Tuning a nanobody against a Burkholderia DUF4115 protein

The target, a DUF4115 domain-containing protein from the Burkholderia cepacia complex (possibly a single domain of it): MAAGQSMIELKVKQDCWFSVRDKNGKELFSALVRAGETKQVAGDGPFKVTIGNKAGLDTVAFDGKPVDPAKYSAARGNVARFTLP

The starting nanobody: QVQLVEYGGGSVQAGGYLRLSCVASGSISDFLYNGWYRQAPGKERELVASIDDEGEISYADSVKGRFTISRDNAKNTVYLQMNSLKPEDTAVYYCAAVSRYRGGYQYWGQGTQVTVSS

Predicted complex (target, then binder):
């Protein structure tokens, strides 16, 4: 991870699609994260994060700090979409 | 269930062009994500281009400026226009999709061969 970059960490309890786009819209990561895996994505924020199968989400952390679930729990349906920071 | 079928692959000379189509069948009307991937022999599958449900597009650096992804929602079809083709673009091209209703699963087409000869 380069100096000045941020890191997003995703832990899932079910398979979830995970997508992270940087400030320029470049897709830094786009794939399924398998149940029980932890995925880390580094880059230059702000980020657009999309998580398919929100019910399978365990935790999201940004630069080592847990993201408040309120940031994604109010979304309707089983998809989470939010910006970090 | 969603089925994806790729069309438009083939052989062309370097500098040529091809247009791939990915036709979705079944009952899916809302994709959260559509992507084109490719896999050359002996290499890992790589993302080439993507478009999300908000219309945001991303390209791999190796194809930026030469390839264009687009969607036609009325035809349930995603396209990949490939211009200025190079031998390095030779691969099996796959379309993929994620439904907002089944976000723990990624649908894949069967793949279509693209061969670019020098």
């Amino acid at each position: 991870m380069a100096a000045g970059q941020s890191m997003i960490e995703l832990k899932v309890k079910q398979d979830c699609w995970f997508s992270v786009r940087d400030k320029n819209g470049k897709e830094l990561f786009s794939a399924l994260v398998r149940a029980g895996e932890t995925k880390q994505v580094a880059g230059d924020g702000p980020f657009k994060v999309t998580i398919g199968n929100k019910a399978g989400l365990d935790t999201v952390a940004f630069d080592g700090k847990p993201v408040d679930p309120a940031k994604y729990s109010a979304a309707r349906g089983n998809v989470a979409r939010f910006t970090l920071p | 269930q969603v089925q994806l079928v790729e069309y438009g692959g083939g052989s062309v000379q370097a500098g040529g062009y091809l247009r791939l189509s990915c036709v979705a069948s079944g009952s899916i009307s809302d994709f959260l994500y559509n992507g084109w991937y490719r896999q050359a022999p002996g290499k890992e599958r790589e993302l080439v281009a993507s478009i999300d449900d908000e219309g945001e597009i991303s390209y791999a650096d190796s194809v930026k400026g030469r390839f264009t992804i687009s969607r036609d929602n009325a035809k349930n079809t995603v396209y990949l226009q490939m211009n200025s083709l190079k031998p390095e673009d030779t691969a099996v091209y796959y379309c993929a999709a994620v439904s907002r209703y089944r976000g723990g699963y990624q649908y894949w087409g069967q793949g279509t061969q693209v061969t670019v000869s020098s």

The site lies mostly on the target's strands. One part offers the nonpolar side chains of Trp17, Leu32 and Val79, which meet the binder's CDR1 and CDR3 loops. The other is rich in positive charge, with target Arg21, Lys48 and Arg81 facing an acidic CDR2. Numbering is sequential along each chain and follows no antibody scheme.

All structures and binding effects here are computed, and only experiments could confirm them. Each trial mutates the incumbent, the best binder so far.

Trial 1. What does mutating arginine 100 to leucine in CDR3 do? Result: the design ranks worse than the start. Either side chain only grazes target Val79, so the contacts do not explain the loss.

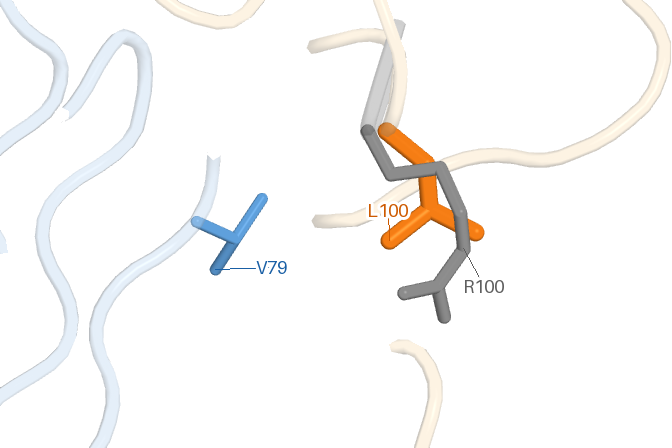
Arginine 100 to leucine near target Val79, with the old side chain gray, the new one orange and target residues blue. Dashes in these pictures mark polar contacts in a single prediction; some don't hold up in repeat predictions, and the text doesn't count them.

Trial 2. What about leucine 32 to isoleucine in CDR1, with glycine 104 to serine in CDR3? Result: a predicted gain, and a new incumbent. Ile32 keeps target Val79 and trades Thr50 for Trp17. Ser104 rests against target Asp15 and Asn53, which glycine only brushed, while binder Gln106 loosens from target Leu32. Either mutation could be responsible.

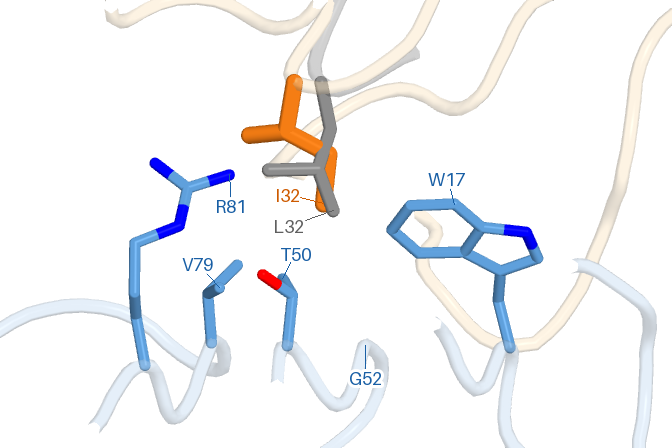
Leucine 32 to isoleucine among target Trp17, Thr50 and Val79.

Trial 3. How do serine 104 to histidine and glutamine 106 to tyrosine fare in CDR3? Result: the pair scores far below the incumbent. Tyr106 lies against target Trp17 and Leu32, but His104 gives up target Asp15 and Asn53 and finds no stable partner. Binder Tyr33 and Ser58 also lose packing, suggesting that the added bulk disturbs the wider fit.

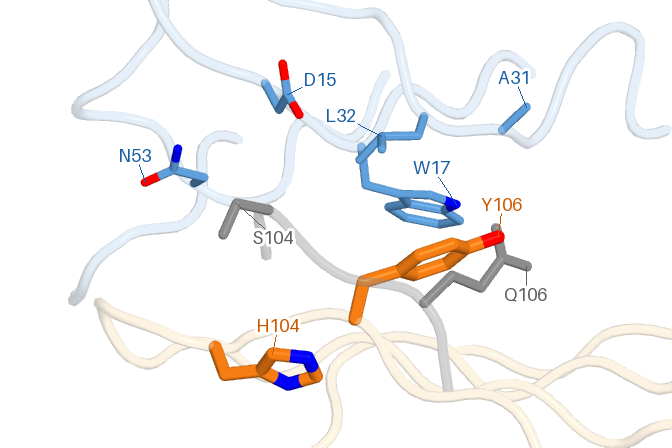
Serine 104 to histidine and glutamine 106 to tyrosine, with target Asp15, Trp17, Leu32 and Asn53.

Trial 4. What follows from glutamate 56 to tyrosine in CDR2, plus serine 104 to arginine? Result: a large predicted loss. The mutations remove an acid paired with target Lys48 and replace the small serine beside target Asp15 and Asn53. The new complex cannot be modelled reliably, so its contacts are unknown.

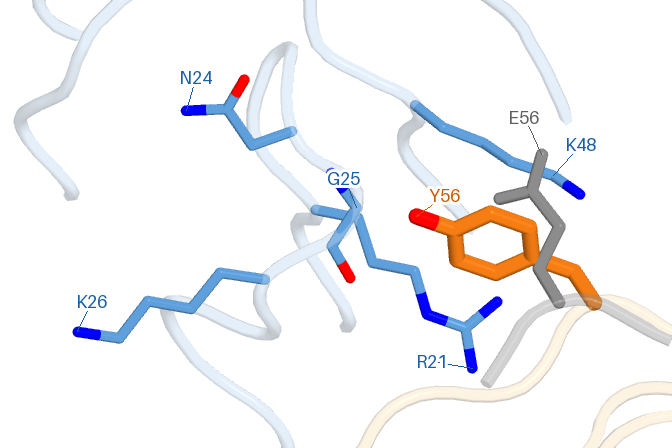
Glutamate 56 to tyrosine, with target Arg21, Lys26 and Lys48.

Trial 5. What if CDR2 takes serine 50 to proline and glutamate 54 to valine? Result: predicted binding is reduced. Pro50 touches target Glu27 but lacks serine's hydrogen bonds to it and to Arg21. Val54 forfeits salt bridges to target Lys48 and Arg81. Nonpolar side chains seem a poor match for this charged patch.

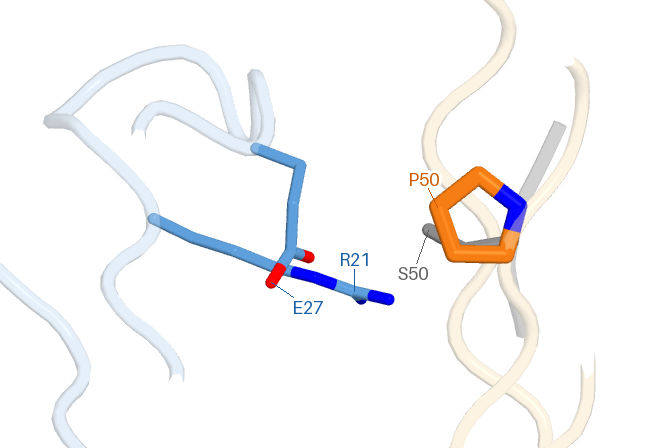
Serine 50 to proline beside target Arg21 and Glu27.

Trial 6. How does glutamate 56 to aspartate compare? Result: it ranks better and becomes the incumbent. The shorter acid packs less against target Lys48 but keeps that salt bridge and the backbone hydrogen bond to target Arg21. New bridges join binder Asp52 to target Arg21 and binder Glu54 to target Arg76, so the loop may seat its charges more favorably.

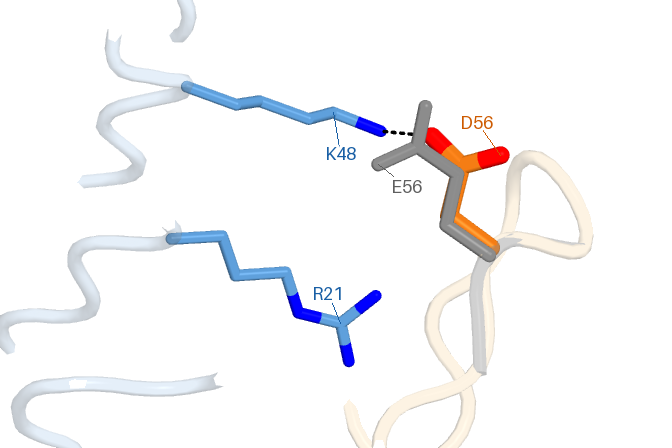
Glutamate 56 to aspartate beside target Arg21 and Lys48.

Trial 7. What does arginine 100 to leucine do in this incumbent? Result: it ranks far worse. Leu100 now packs against target Gly52 and Val79, and target Arg76 switches from binder Glu54 to Asp53. Leucine loses with or without the extra packing, so arginine may contribute something its contacts do not reveal.

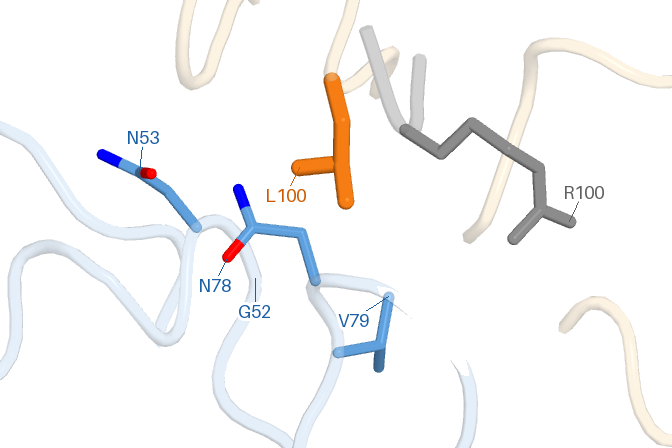
Arginine 100 to leucine near target Gly52 and Val79, with the old binder overlaid on the new pose.

Trial 8. Does aspartate 52 to glutamate in CDR2 make a difference? Result: predicted binding is essentially unchanged, and the incumbent stays. The longer acid keeps its bridge to target Arg21, swaps Lys48 for Arg81 and hydrogen-bonds to Ser19. These and other shifts appear to cancel out.

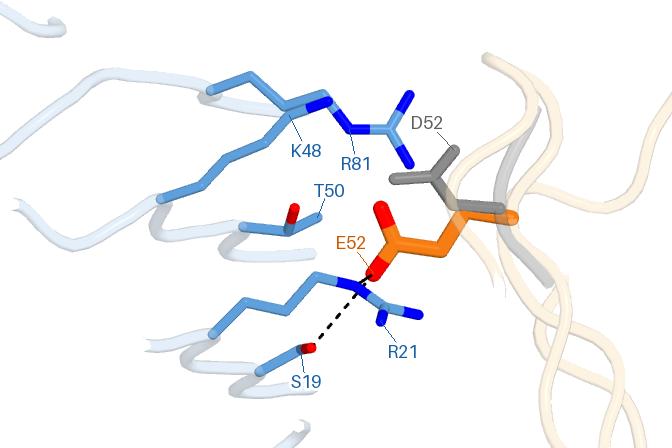
Aspartate 52 to glutamate among target Ser19, Arg21, Lys48 and Arg81.

Trial 9. What happens with aspartate 56 to glutamate and serine 104 to glycine? Result: the double reversion scores below the incumbent. The salt bridges gained in trial 6 disappear, and Gly104 only skims target Asp15 and Asn53. Since Glu56 alone already ranks below aspartate, serine's own contribution remains uncertain.

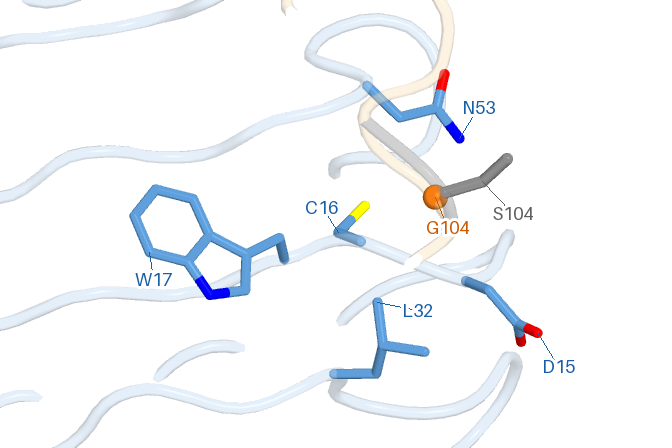
Serine 104 to glycine near target Asp15, Trp17 and Asn53.

Trial 10. What about tyrosine 33 to tryptophan in CDR1, with glutamine 106 to methionine? Result: the pair is predicted to improve binding and is carried forward. Trp33 still lies against target Trp17 and Ser30, and now reaches Glu27, moving its hydrogen bond there from Ser30. Met106 settles onto target Trp17, Ala31 and Leu32, which glutamine scarcely reached. Fuller packing plausibly outweighs binder Asp52's lost bridge to target Arg21, though neither mutation is tested alone.

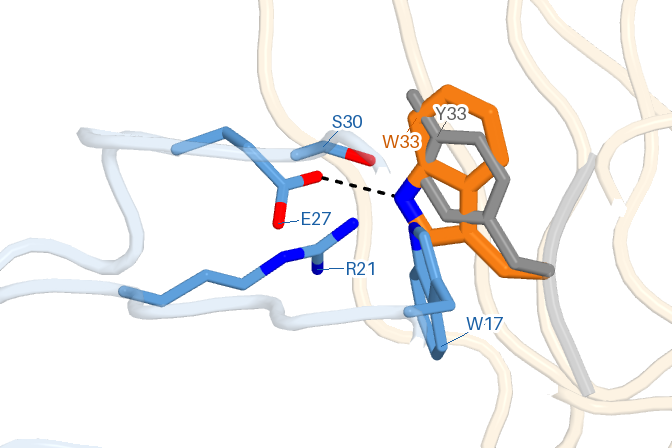
Tyrosine 33 to tryptophan among target Trp17, Glu27 and Ser30.

Trial 11. How does glycine 103 to phenylalanine in CDR3 fare? Result: predicted binding is sharply reduced. The ring contacts target Gly52, Asn53, Asn78 and Val79, but glycine's backbone-to-backbone hydrogen bond with target Trp17 is gone. Binder Ser104 and Met106 lose packing too. Having no side chain probably lets glycine bring the loop close to the target strand.

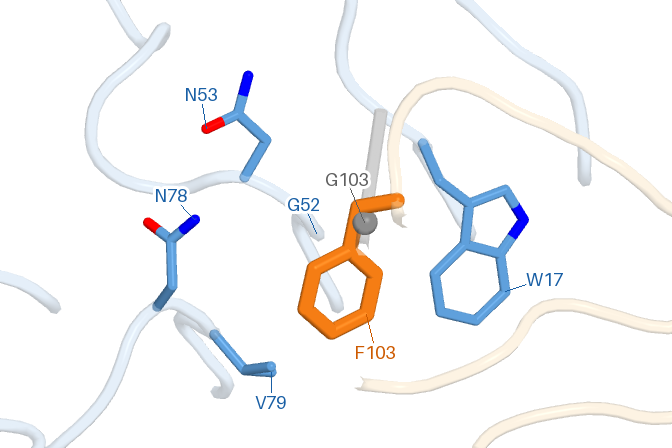
Glycine 103 to phenylalanine among target Trp17, Gly52, Asn53 and Val79.

Trial 12. What comes of glutamate 54 to glutamine, with valine 98 to tyrosine in CDR3? Result: a large predicted loss. Neutral Gln54 hydrogen-bonds to target Lys48 but cannot form salt bridges with it or Arg81. Tyr98 keeps valine's contact with target Trp17 and reaches Gly52 and the Asn53 backbone, yet binder Gly103 loses its backbone bond. Lost charge and crowding could both contribute.

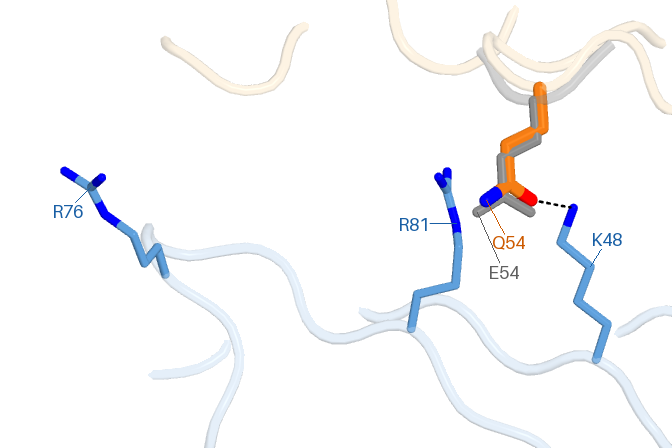
Glutamate 54 to glutamine beside target Lys48, Arg76 and Arg81.

Trial 13. How do aspartate 53 to isoleucine in CDR2 and tyrosine 105 to isoleucine in CDR3 compare? Result: together they are predicted to impair binding. Ile53 loses the salt bridge to target Arg81, although binder Asp52 picks up bridges to target Arg21 and Arg81. Position 105 hardly meets target Leu32 either way, making the missing acid the likelier, but unproven, cause.

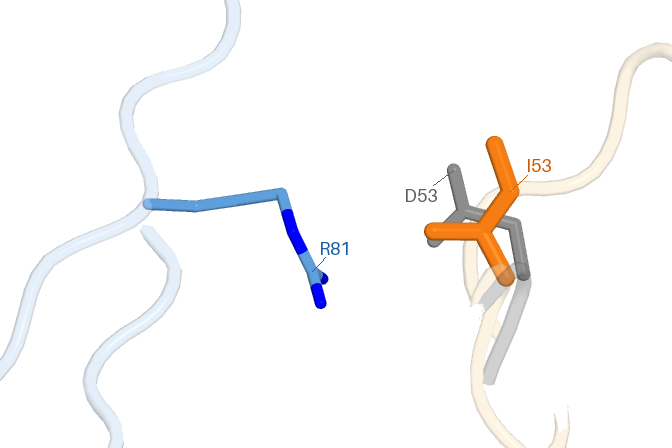
Aspartate 53 to isoleucine beside target Arg81.

Trial 14. What does methionine 106 to isoleucine do? Result: the design ranks about the same, so methionine stays. Both side chains cover target Trp17, Ala31 and Leu32, suggesting that this patch accepts either hydrophobic shape.

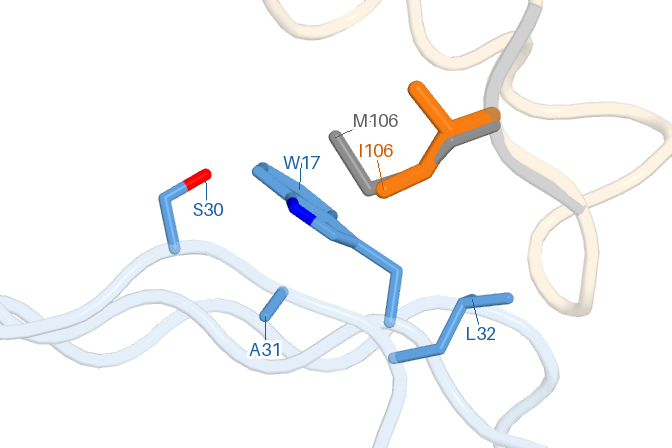
Methionine 106 to isoleucine near target Trp17, Ala31 and Leu32.

Trial 15. What if serine 50 to alanine accompanies glutamate 54 to glutamine? Result: the design scores below the incumbent. Ala50 lacks the hydroxyl that bonded to target Arg21 and Glu27, and Gln54 again trades its salt bridges for a hydrogen bond. Binder Trp33 and Ser58 also lose packing against target Glu27. Similar shape seems insufficient without the hydroxyl and charge.

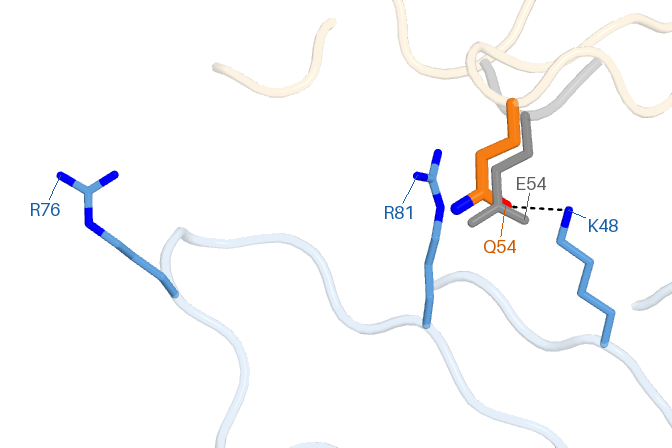
Glutamate 54 to glutamine, with target Lys48, Arg76 and Arg81.

Trial 16. What about isoleucine 57 to valine in CDR2, with valine 98 to alanine? Result: a predicted loss. Position 57 stays at the fringe of target Arg21 and Gly25, Ala98 still touches target Trp17, and binder Asp52 regains its bridge to target Arg21. The contacts offer no clear explanation.

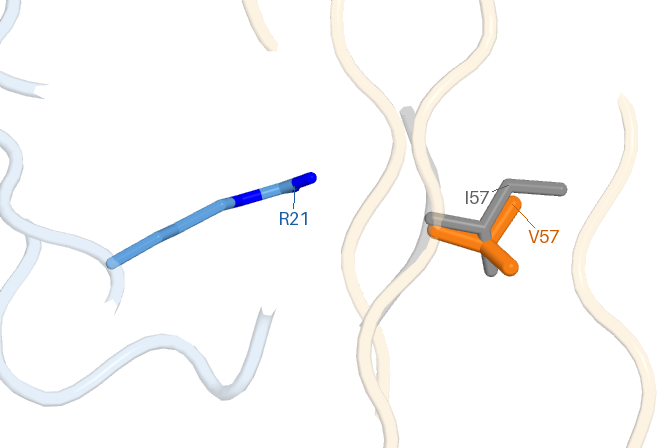
Isoleucine 57 to valine near target Arg21.

The best design is the incumbent from trial 10, which differs from the start by Ile32, Trp33, Asp56, Ser104 and Met106. It ranks far better than the start, and its interface is predicted with confidence.

Its sequence: QVQLVEYGGGSVQAGGYLRLSCVASGSISDFIWNGWYRQAPGKERELVASIDDEGDISYADSVKGRFTISRDNAKNTVYLQMNSLKPEDTAVYYCAAVSRYRGSYMYWGQGTQVTVSS

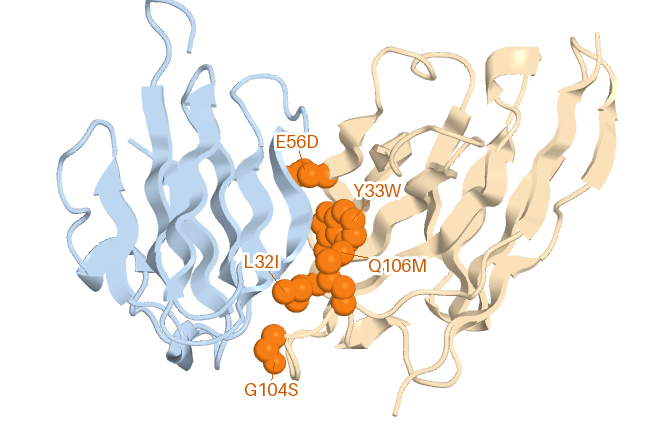
The final complex, with the target pale blue, the binder pale orange and the side chains that differ from the start as orange spheres.

What does this target want? The predictions favor an acidic CDR2 facing target Lys48 and Arg81: aspartate or glutamate at binder position 52, Asp53, Glu54, and aspartate over glutamate at 56. Nearby, binder Ser50 supplies a hydroxyl for target Arg21 and Glu27. Every variant that removes one of these acids ranks worse, although each carries a second mutation.

Around target Trp17, the predictions favor hydrophobic packing from binder Ile32, Trp33, Val98 and methionine or isoleucine at 106, with Gly103 making the backbone hydrogen bond and a small serine at 104. They argue against leucine in place of Arg100, phenylalanine at 103 and, less certainly, bulky side chains at 98 and 104. Extra contacts appear to be a poor trade when they cost the backbone pairing or the charge match.